The starting design was an antibody Fv modelled against an isochorismatase from Mycobacteriales, with its heavy chain over an acidic stretch of the target and its light chain alongside.

Target sequence: MSSTVDRARIVRDVAEVLSMRAEQLGDDTDLTDEGLDSVRLMMLVEQWRADGADADFAELAEEQTVNAWVEVLCSR

Starting design: VH: QVQLVQSGAEVKKPGSSVKVSCKASGGTSDNFNIHWVRQAPGQGLEWIGRIAADFDIQNYNQKFKGRATITADKSTSTAYMELSSLRSEDTAVYYCARIQRGSDGAFAYWGQGTLVTVSS VL: QIQLTQSPSSLSASVGDRVTITCSASSSITELYWYQQKPGKAPKAWIYYTSNLQSGVPSRFSGSGSGTDYTLTISSLQPEDFATYYCQQKKRKSATFGGGTKVEIK

Structure prediction before any mutation:
């Protein structure tokens, strides 16, 4: 399992916390419509911070899609 | 199984407001996310907005921003859509809808619809 | 902000005909949904992610497309396919429906 928080890691971790298959997760899918709640988002933030990502709960909560999160987490 | 039950039909005068309720039962309780869609007689579907209650996030179709207010009460699993400054063209069936969890993204669950008639 | 234009707005066809409905987006989208609605009833989810049939949808239905141009095809029209079909996109904090295509059986 990679410690780098990249697109593949984000997709895998999101799919796991939502109990869905990674290939069913669209890049512009609104994750709140797929069952993401504040507890699960905080779990993701904490584990990504532990692996060195500059993850911020409020910033990620503003637009909850894989594409938006890749832009925030991977292009900075 | 998820069910969405809406409040009953309403007759309103122009300039007034209407508040439609949508009570959810069944399904998961870890996220309460409701969309609102309307359909005027003989016309197509029009998305009004949505609420993601756990995050206190609302999004609106720009056409309705300023007139529509979507709220929720998580303790009763009920969402509300209020439309103000009603006009005759707001006569429509108002639906609440929910996405099936599990990645398909489509509105799989719909309420029965609430007819709102705006006439003088 | 994205507008969806469906074509035709209505059509009439015979049982057994191949029917094609189009949905054009004002700018590129990645995921398109289709709904079937019969008179007096709420819409039913029909096709998701452009080409995937919802459970219970007959195999005579198919969807395709990319970018701005999408289609729903019924390979052999049946009497129960009388309905209005709507396309939908969802992108960022919004959703948009097409104007609908009413399919009538001769």
């Amino acid at each position: 399992m990679s410690s780098t928080v990249d697109r593949a890691r984000i997709v895998r971790d999101v799919a796991e916390v939502l109990s869905m298959r990674a290939e069913q997760l669209g890049d512009d899918t609104d994750l709140t419509d797929e069952g993401l709640d504040s507890v699960r988002l905080m779990m993701l933030v904490e584990q990504w911070r532990a692996d060195g990502a500059d993850a911020d709960f409020a910033e990620l909560a503003e637009e909850q899609t894989v594409n938006a999160w890749v832009e925030v987490l991977c292009s900075r | 199984q998820v069910q969405l039950v809406q409040s009953g039909a309403e007759v309103k005068k122009p300039g007034s407001s209407v508040k439609v309720s949508c009570k959810a039962s069944g399904g998961t309780s870890d996220n309460f996310n409701i969309h609102w869609v309307r359909q005027a007689p003989g016309q197509g579907l029009e998305w009004i907005g949505r609420i993601a209650a756990d995050f206190d996030i609302q999004n609106y179709n720009q056409k309705f921003k300023g007139r529509a207010t979507i709220t929720a009460d998580k303790s009763t699993s009920t969402a509300y859509m209020e439309l103000s400054s009603l006009r005759s063209e707001d006569t429509a069936v108002y639906y609440c809808a929910r996405i099936q969890r599990g990645s398909d993204g489509a509105f799989a669950y719909w309420g029965q619809g609430t007819l709102v008639t705006v006439s003088s | 902000q994205i507008q969806l234009t469906q074509s035709p707005s209505s059509l009439s066809a015979s049982v057994g005909d191949r029917v094609t409905i189009t949905c054009s987006a004002s700018s590129s989208i990645t995921e398109l949904y289709w709904y079937q609605q019969k008179p007096g009833k709420a819409p039913k989810a029909w096709i998701y992610y452009t080409s995937n049939l919802q459970s219970g949808v007959p195999s005579r239905f198919s969807g395709s497309g990319s970018g701005t141009d999408y289609t729903l095809t019924i390979s052999s029209l049946q009497p129960e396919d009388f309905a209005t079909y709507y396309c939908q996109q969802k992108k960022r904090k919004s959703a948009t429906f097409g104007g609908g295509t009413k399919v009538e059986i001769k």

All structures and outcomes came from comparing computer predictions, and none was measured. Residues are numbered sequentially along each chain.

Heavy Asn33, His35 and Arg50 made hydrogen bonds around target Thr32 and Asp33, while heavy Phe55 lay against a patch including target Leu36 and Leu41. The third heavy loop reached target Glu34, and the third light loop rested on target Glu63.

The first round put glutamate in place of heavy Asp30 and proline in place of heavy Arg50. The variant's predicted engagement with the target faded. The original residues had formed salt bridges with target Arg40 and Asp30, respectively. The variant could not be placed reliably, and neither mutation could be singled out.

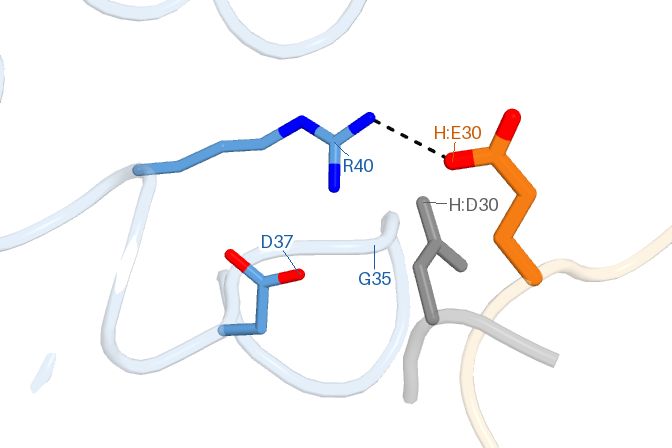
Glutamate in place of heavy Asp30 near target Asp37 and Arg40, with the old side chain gray, the new one orange and target residues blue. Each close-up shows one of several predicted models, with close polar atoms joined by dashes; some don't hold up in repeat predictions, and the text doesn't count them.

With histidine in place of heavy Arg50, phenylalanine in place of heavy Gly102, and leucine in place of both heavy Asp104 and light Tyr49, the binder likely ranked below the parent sequence. Besides the heavy Arg50 salt bridge, this put at risk hydrogen bonds from the heavy Gly102 backbone to target Glu34 and from light Tyr49 to target Gln24 and Thr29. The new contacts were uncertain.

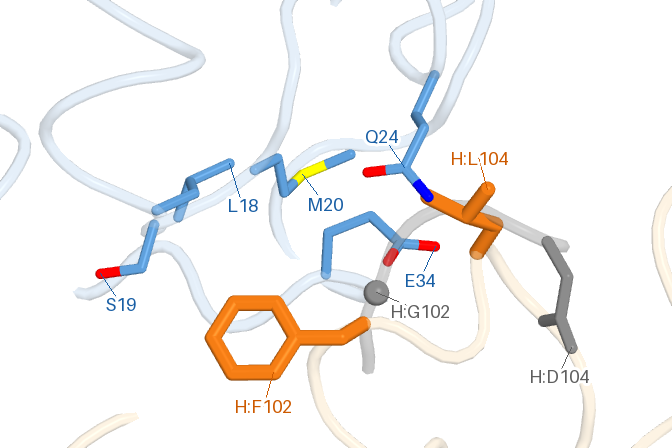
Phenylalanine in place of heavy Gly102 and leucine in place of heavy Asp104, near target Gln24 and Glu34.

Owing to asparagine in place of heavy Ala52 and glutamate in place of light Gln54, the modelled complex weakened. The alanine had grazed target Thr32, while the glutamine had no regular partner. A larger residue may have crowded Thr32, though no dependable structure showed this.

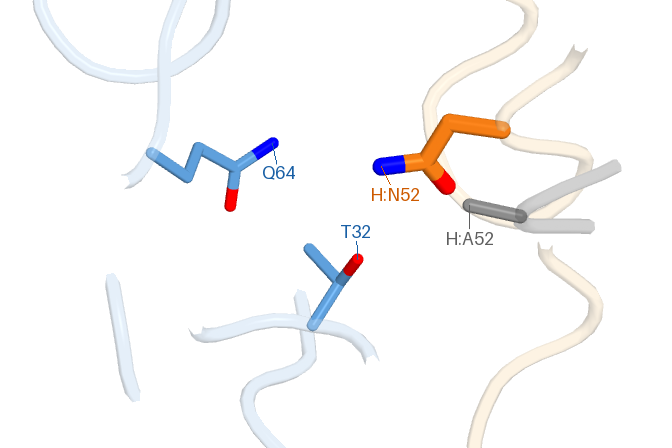
Asparagine in place of heavy Ala52, near target Thr32 and Gln64.

The fourth round tried arginine in place of heavy Ile99 and asparagine in place of light Tyr49, and the predicted effect was weaker binding. The isoleucine had packed against target Asp33. Arginine might seem a natural partner for that acid, but the variant's placement was unresolved, and it had also given up the tyrosine that bonded to target Gln24 and Thr29.

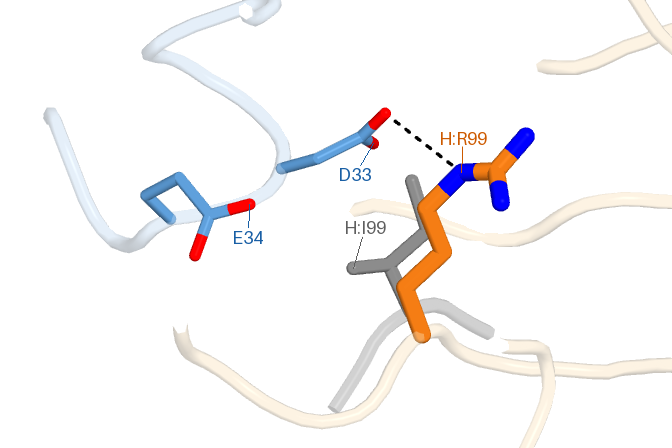
Arginine in place of heavy Ile99, near target Asp33 and Glu34.

Next, the heavy chain took aspartate in place of Asn33, proline in place of Arg50, asparagine in place of Asp54 and glycine in place of Ser103. Predicted engagement remained about steady, and the parent sequence was kept. The old residues had bonded to target Asp30, Thr32, Asp33, Glu34 and Ser38, and the new ones could not be located with confidence. The contacts did not explain this tolerance, which cautioned against blaming earlier losses on heavy Arg50 alone.

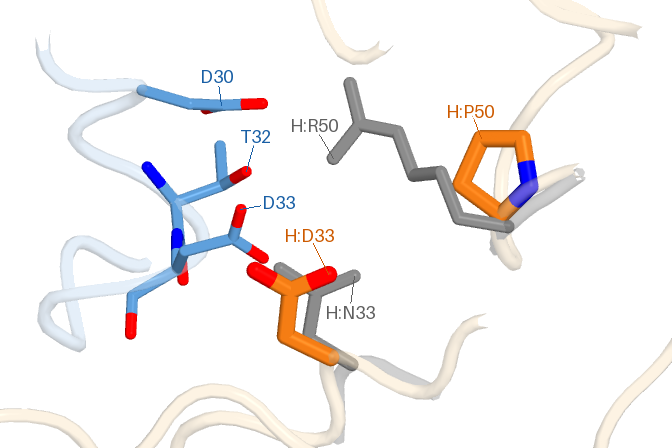
Aspartate in place of heavy Asn33 and proline in place of heavy Arg50, overlaid on the parent pose near target Asp30, Thr32 and Asp33.

With tyrosine in place of light Lys91 and serine in place of light Lys93, the binder was predicted to rank far above the parent sequence. Lys91 had lacked a steady partner, whereas the tyrosine packed against target Asp28. The serine gave up a hydrogen bond to the backbone of target Glu62 and only brushed Asp30 and Glu63. Elsewhere, heavy Ala52 settled against target Thr32 and light Arg92 against target Thr65, and heavy Arg101 no longer sat close to the like-charged target Arg40, although light Thr30 lost its bond to Asp28. The added packing plausibly outweighed the lost bonds. Both mutations were carried forward.

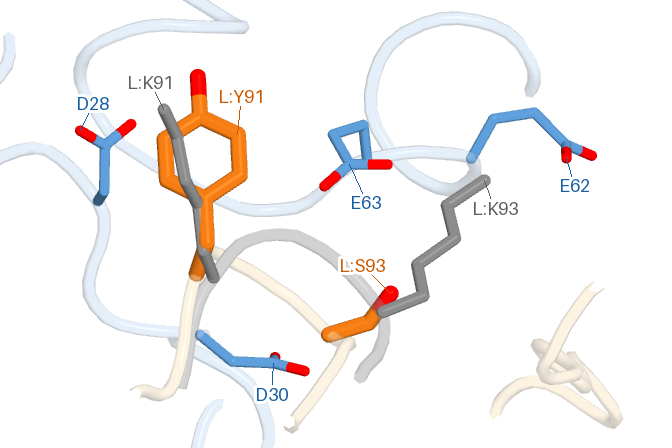
Tyrosine in place of light Lys91 and serine in place of light Lys93, near target Asp28, Glu62 and Glu63.

The seventh round combined aspartate in place of heavy Asn31, methionine in place of heavy Phe55, serine in place of light Glu31 and alanine in place of light Tyr91. Owing to these, the modelled complex weakened sharply. Phe55 had covered a broad patch including target Leu36, Leu41, Phe57 and Ala61, but methionine reached only Asp37 and Ser38. Alanine lost the packing on target Asp28, and aspartate lost a hydrogen bond to the Leu36 backbone. Removing two aromatic rings probably contributed, though their shares could not be separated.

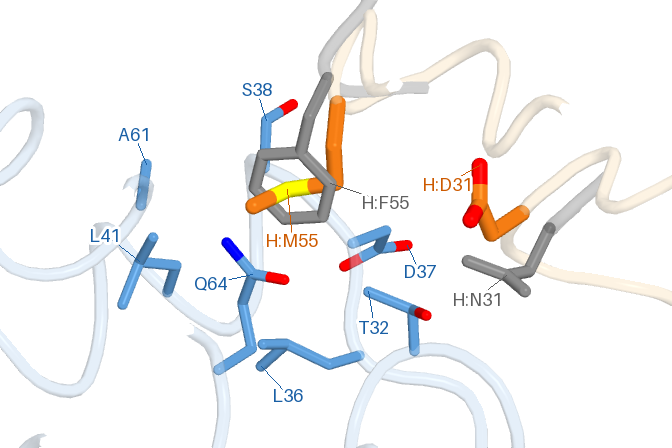
Methionine in place of heavy Phe55 and aspartate in place of heavy Asn31, near target Thr32, Leu36 and Leu41.

The expected effect of serine in place of heavy Asp104 and asparagine in place of heavy Gly105 was weaker binding. Serine removed a negative charge close to target Glu34, and position 105 made no lasting contact before or after. Relieving repulsion would ordinarily help, so the contacts left this loss unexplained.

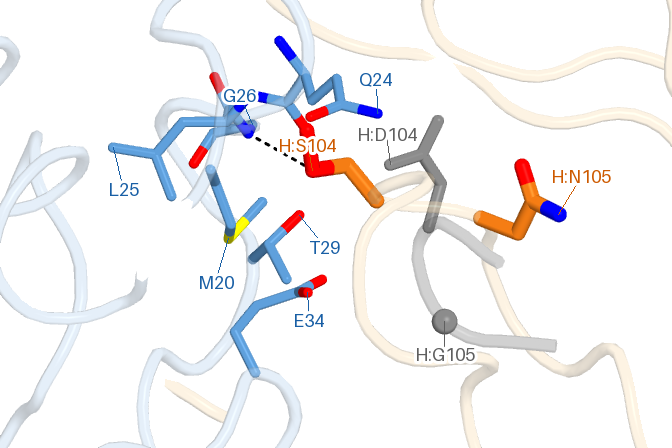
Serine in place of heavy Asp104 and asparagine in place of heavy Gly105, near target Thr29 and Glu34.

The ninth round brought valine in place of heavy Asp54, tyrosine in place of heavy Ser103, serine in place of heavy Ala108 and leucine in place of light Ser93. Predicted engagement faded greatly, leaving no trustworthy pose. Of the replaced residues, only Asp54 had been closely involved, hydrogen bonding to both the backbone and side chain of target Ser38. Valine's side chain cannot do that, which may account for part of the drop.

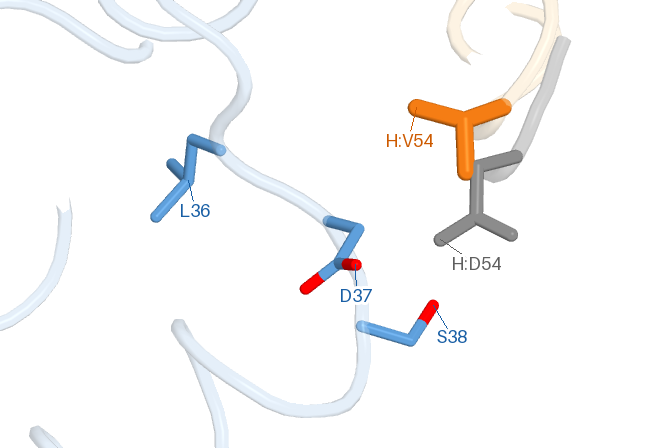
Valine in place of heavy Asp54, near target Asp37 and Ser38.

With asparagine in place of heavy Gly105, aspartate in place of heavy Ala108, alanine in place of light Thr50 and serine in place of light Ala95, the binder likely ranked above the parent sequence. Only the asparagine reached the target, lightly touching Thr29, Asp33 and Glu34. Light Glu31 gained a hydrogen bond to target Thr29, but heavy Arg101 lost its bonds to the target backbone, and like charges drew close at target Asp37 and Arg40. The same asparagine had been part of a loss in the eighth round, so the gain may have reflected loop adjustments from the combination. All four mutations were kept.

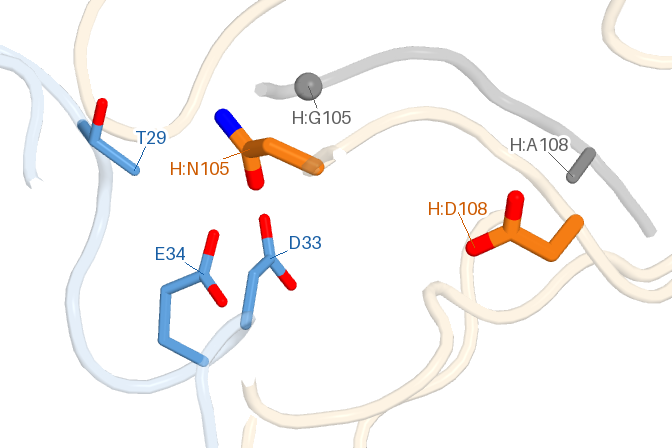
Asparagine in place of heavy Gly105 and aspartate in place of heavy Ala108, with target Thr29, Asp33 and Glu34.

Owing to tyrosine in place of heavy Asn105 and phenylalanine in place of light Arg92, the computed complex weakened greatly. By then Arg92 formed salt bridges with target Asp28, Glu63 and Glu71. A neutral ring cannot balance that acidic cluster, although without a reliable structure, bulk at heavy 105 remained another possible cause.

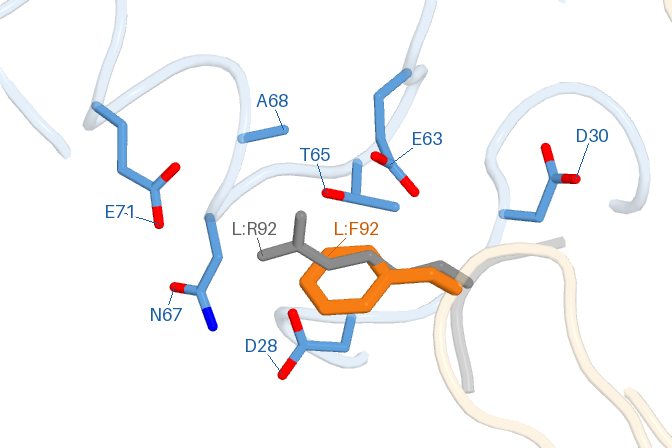
Phenylalanine in place of light Arg92, overlaid on the parent pose near target Asp28, Glu63 and Glu71.

The twelfth round put threonine in place of heavy Asp54, asparagine in place of heavy Arg101, phenylalanine in place of heavy Asn105 and tyrosine in place of light Arg92. The predicted effect was much weaker binding, with no clear placement. Again the charge facing the acidic cluster was gone, this time along with the carboxylate at target Ser38 and the arginine that had lain against target Glu34 and Gly35.

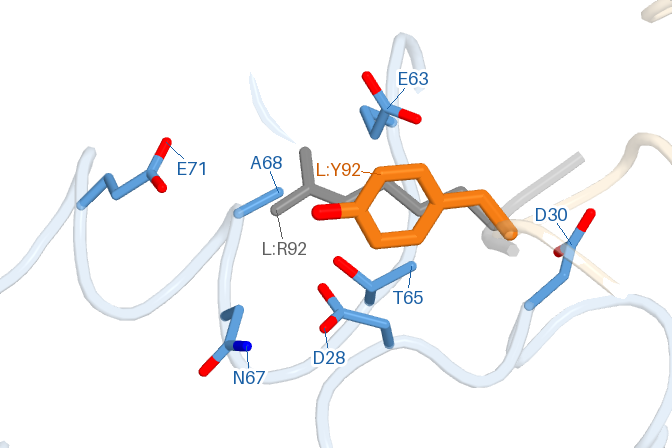
Tyrosine in place of light Arg92, overlaid on the parent pose near target Asp28, Glu63 and Thr65.

For the variant with leucine in place of both heavy Asp54 and heavy Ile99, predicted engagement fell steeply. Its contacts were unresolved. Losing the polar partner of target Ser38 seemed the larger chemical change, but a differently branched side chain against target Asp33 could also have mattered.

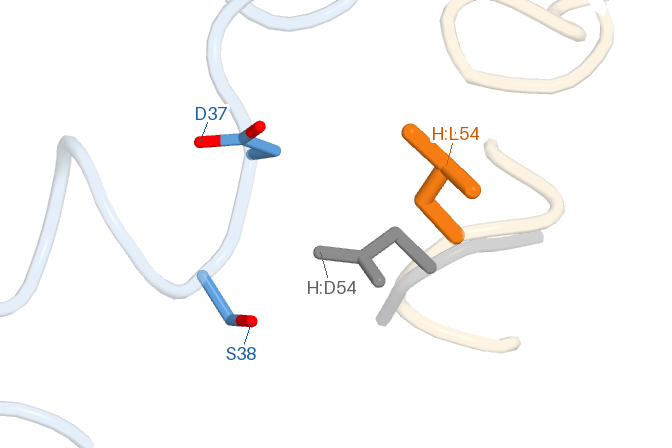
Leucine in place of heavy Asp54, near target Asp37 and Ser38.

With aspartate in place of heavy His35 and tyrosine in place of each of heavy Arg101, Gly102 and Asn105, the binder likely ranked far below the parent sequence. The histidine had hydrogen bonded to target Asp33, which an aspartate could repel. Three large rings may also have crowded the loop beside target Glu34, but the model was too uncertain to confirm either idea.

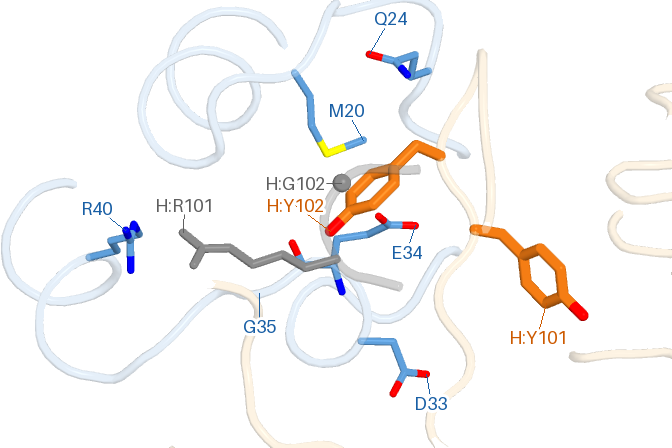
Tyrosines in place of heavy Arg101 and Gly102, overlaid on the parent pose near target Glu34, Gly35 and Arg40.

The fifteenth round tried valine in place of heavy Asp54, tyrosine in place of heavy Ser103, arginine in place of light Glu31 and isoleucine in place of light Ser94. The modelled complex weakened severely and had no settled arrangement. The heavy mutations repeated two from the ninth round, again removing the partner of target Ser38, and the glutamate that bonded to target Thr29 went too.

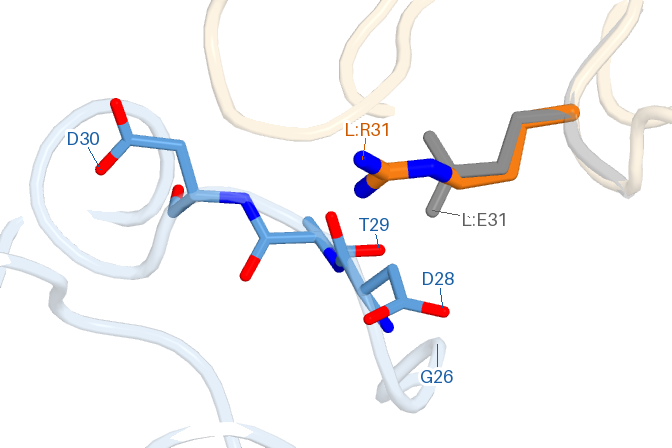
Arginine in place of light Glu31, overlaid on the parent pose near target Asp28, Thr29 and Asp30.

The predicted effect of alanine in place of heavy Gln58 and leucine in place of light Ser94 was stronger binding. Neither position held a consistent contact before or after, but heavy Asn105 gained a hydrogen bond to target Glu34. The benefit was presumably indirect, and both mutations joined the parent sequence.

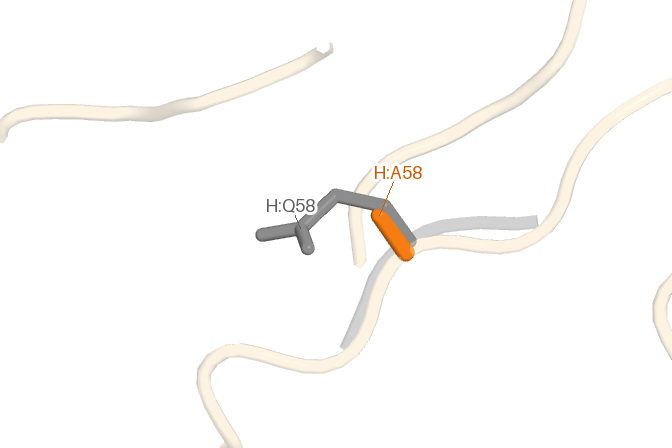
Alanine in place of heavy Gln58, with no target residue near enough to be drawn.

With arginine in place of heavy Asn31 and glutamine in place of light Glu31, predicted engagement faded sharply. Arginine still lay against target Gly35 but lost the hydrogen bond to the Thr32 backbone. Glutamine traded the bond and packing at target Thr29 for a bond to the Asp28 backbone. Heavy Asp54 no longer faced a close like charge at target Asp37, but that relief apparently did not offset the changes.

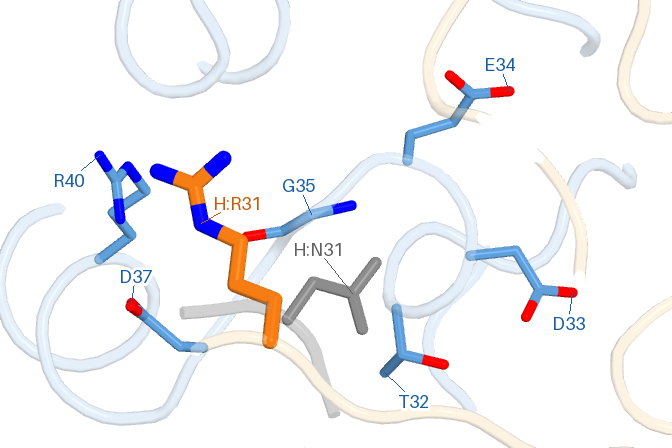
Arginine in place of heavy Asn31, near target Thr32, Gly35 and Arg40.

The best design came from the sixteenth round and was predicted to bind far better than the start. It carried heavy Ala58, Asn105 and Asp108 with light Ala50, Tyr91, Ser93, Leu94 and Ser95.

Final design: VH: QVQLVQSGAEVKKPGSSVKVSCKASGGTSDNFNIHWVRQAPGQGLEWIGRIAADFDIANYNQKFKGRATITADKSTSTAYMELSSLRSEDTAVYYCARIQRGSDNAFDYWGQGTLVTVSS VL: QIQLTQSPSSLSASVGDRVTITCSASSSITELYWYQQKPGKAPKAWIYYASNLQSGVPSRFSGSGSGTDYTLTISSLQPEDFATYYCQQKYRSLSTFGGGTKVEIK

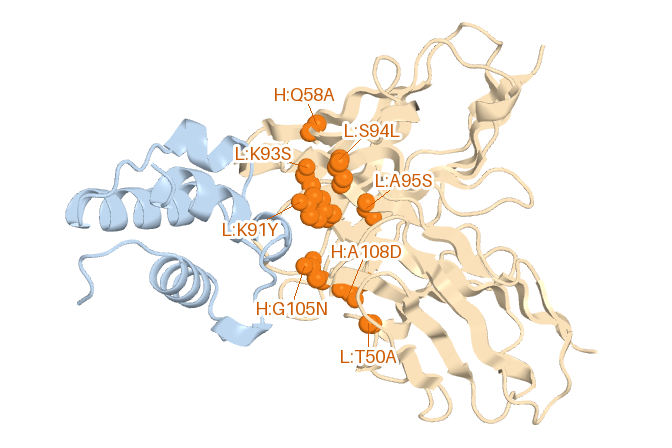
The final complex, with the target pale blue, the binder pale orange and side chains that differ from the start as orange spheres.

Overall, the predictions favored an aromatic ring at heavy 55 for the patch around target Leu36, Leu41 and Phe57, another at light 91 against target Asp28, and arginine at light 92 among target Asp28, Glu63 and Glu71. Around these they favored polar partners: asparagine at heavy 31 for the target backbone, aspartate or perhaps asparagine at heavy 54 for target Ser38, asparagine at heavy 105 for target Glu34, and glutamate at light 31 for target Thr29. Heavy Arg50 and light Lys90 paired with target Asp30 and Asp33, though the arginine was replaceable in one combination. The predictions disfavored variants with hydrophobic residues at heavy 54, or with aromatic rings at light 92 or in the tip of the third heavy loop. Every round changed several residues, so each of these preferences remained an inference from combinations.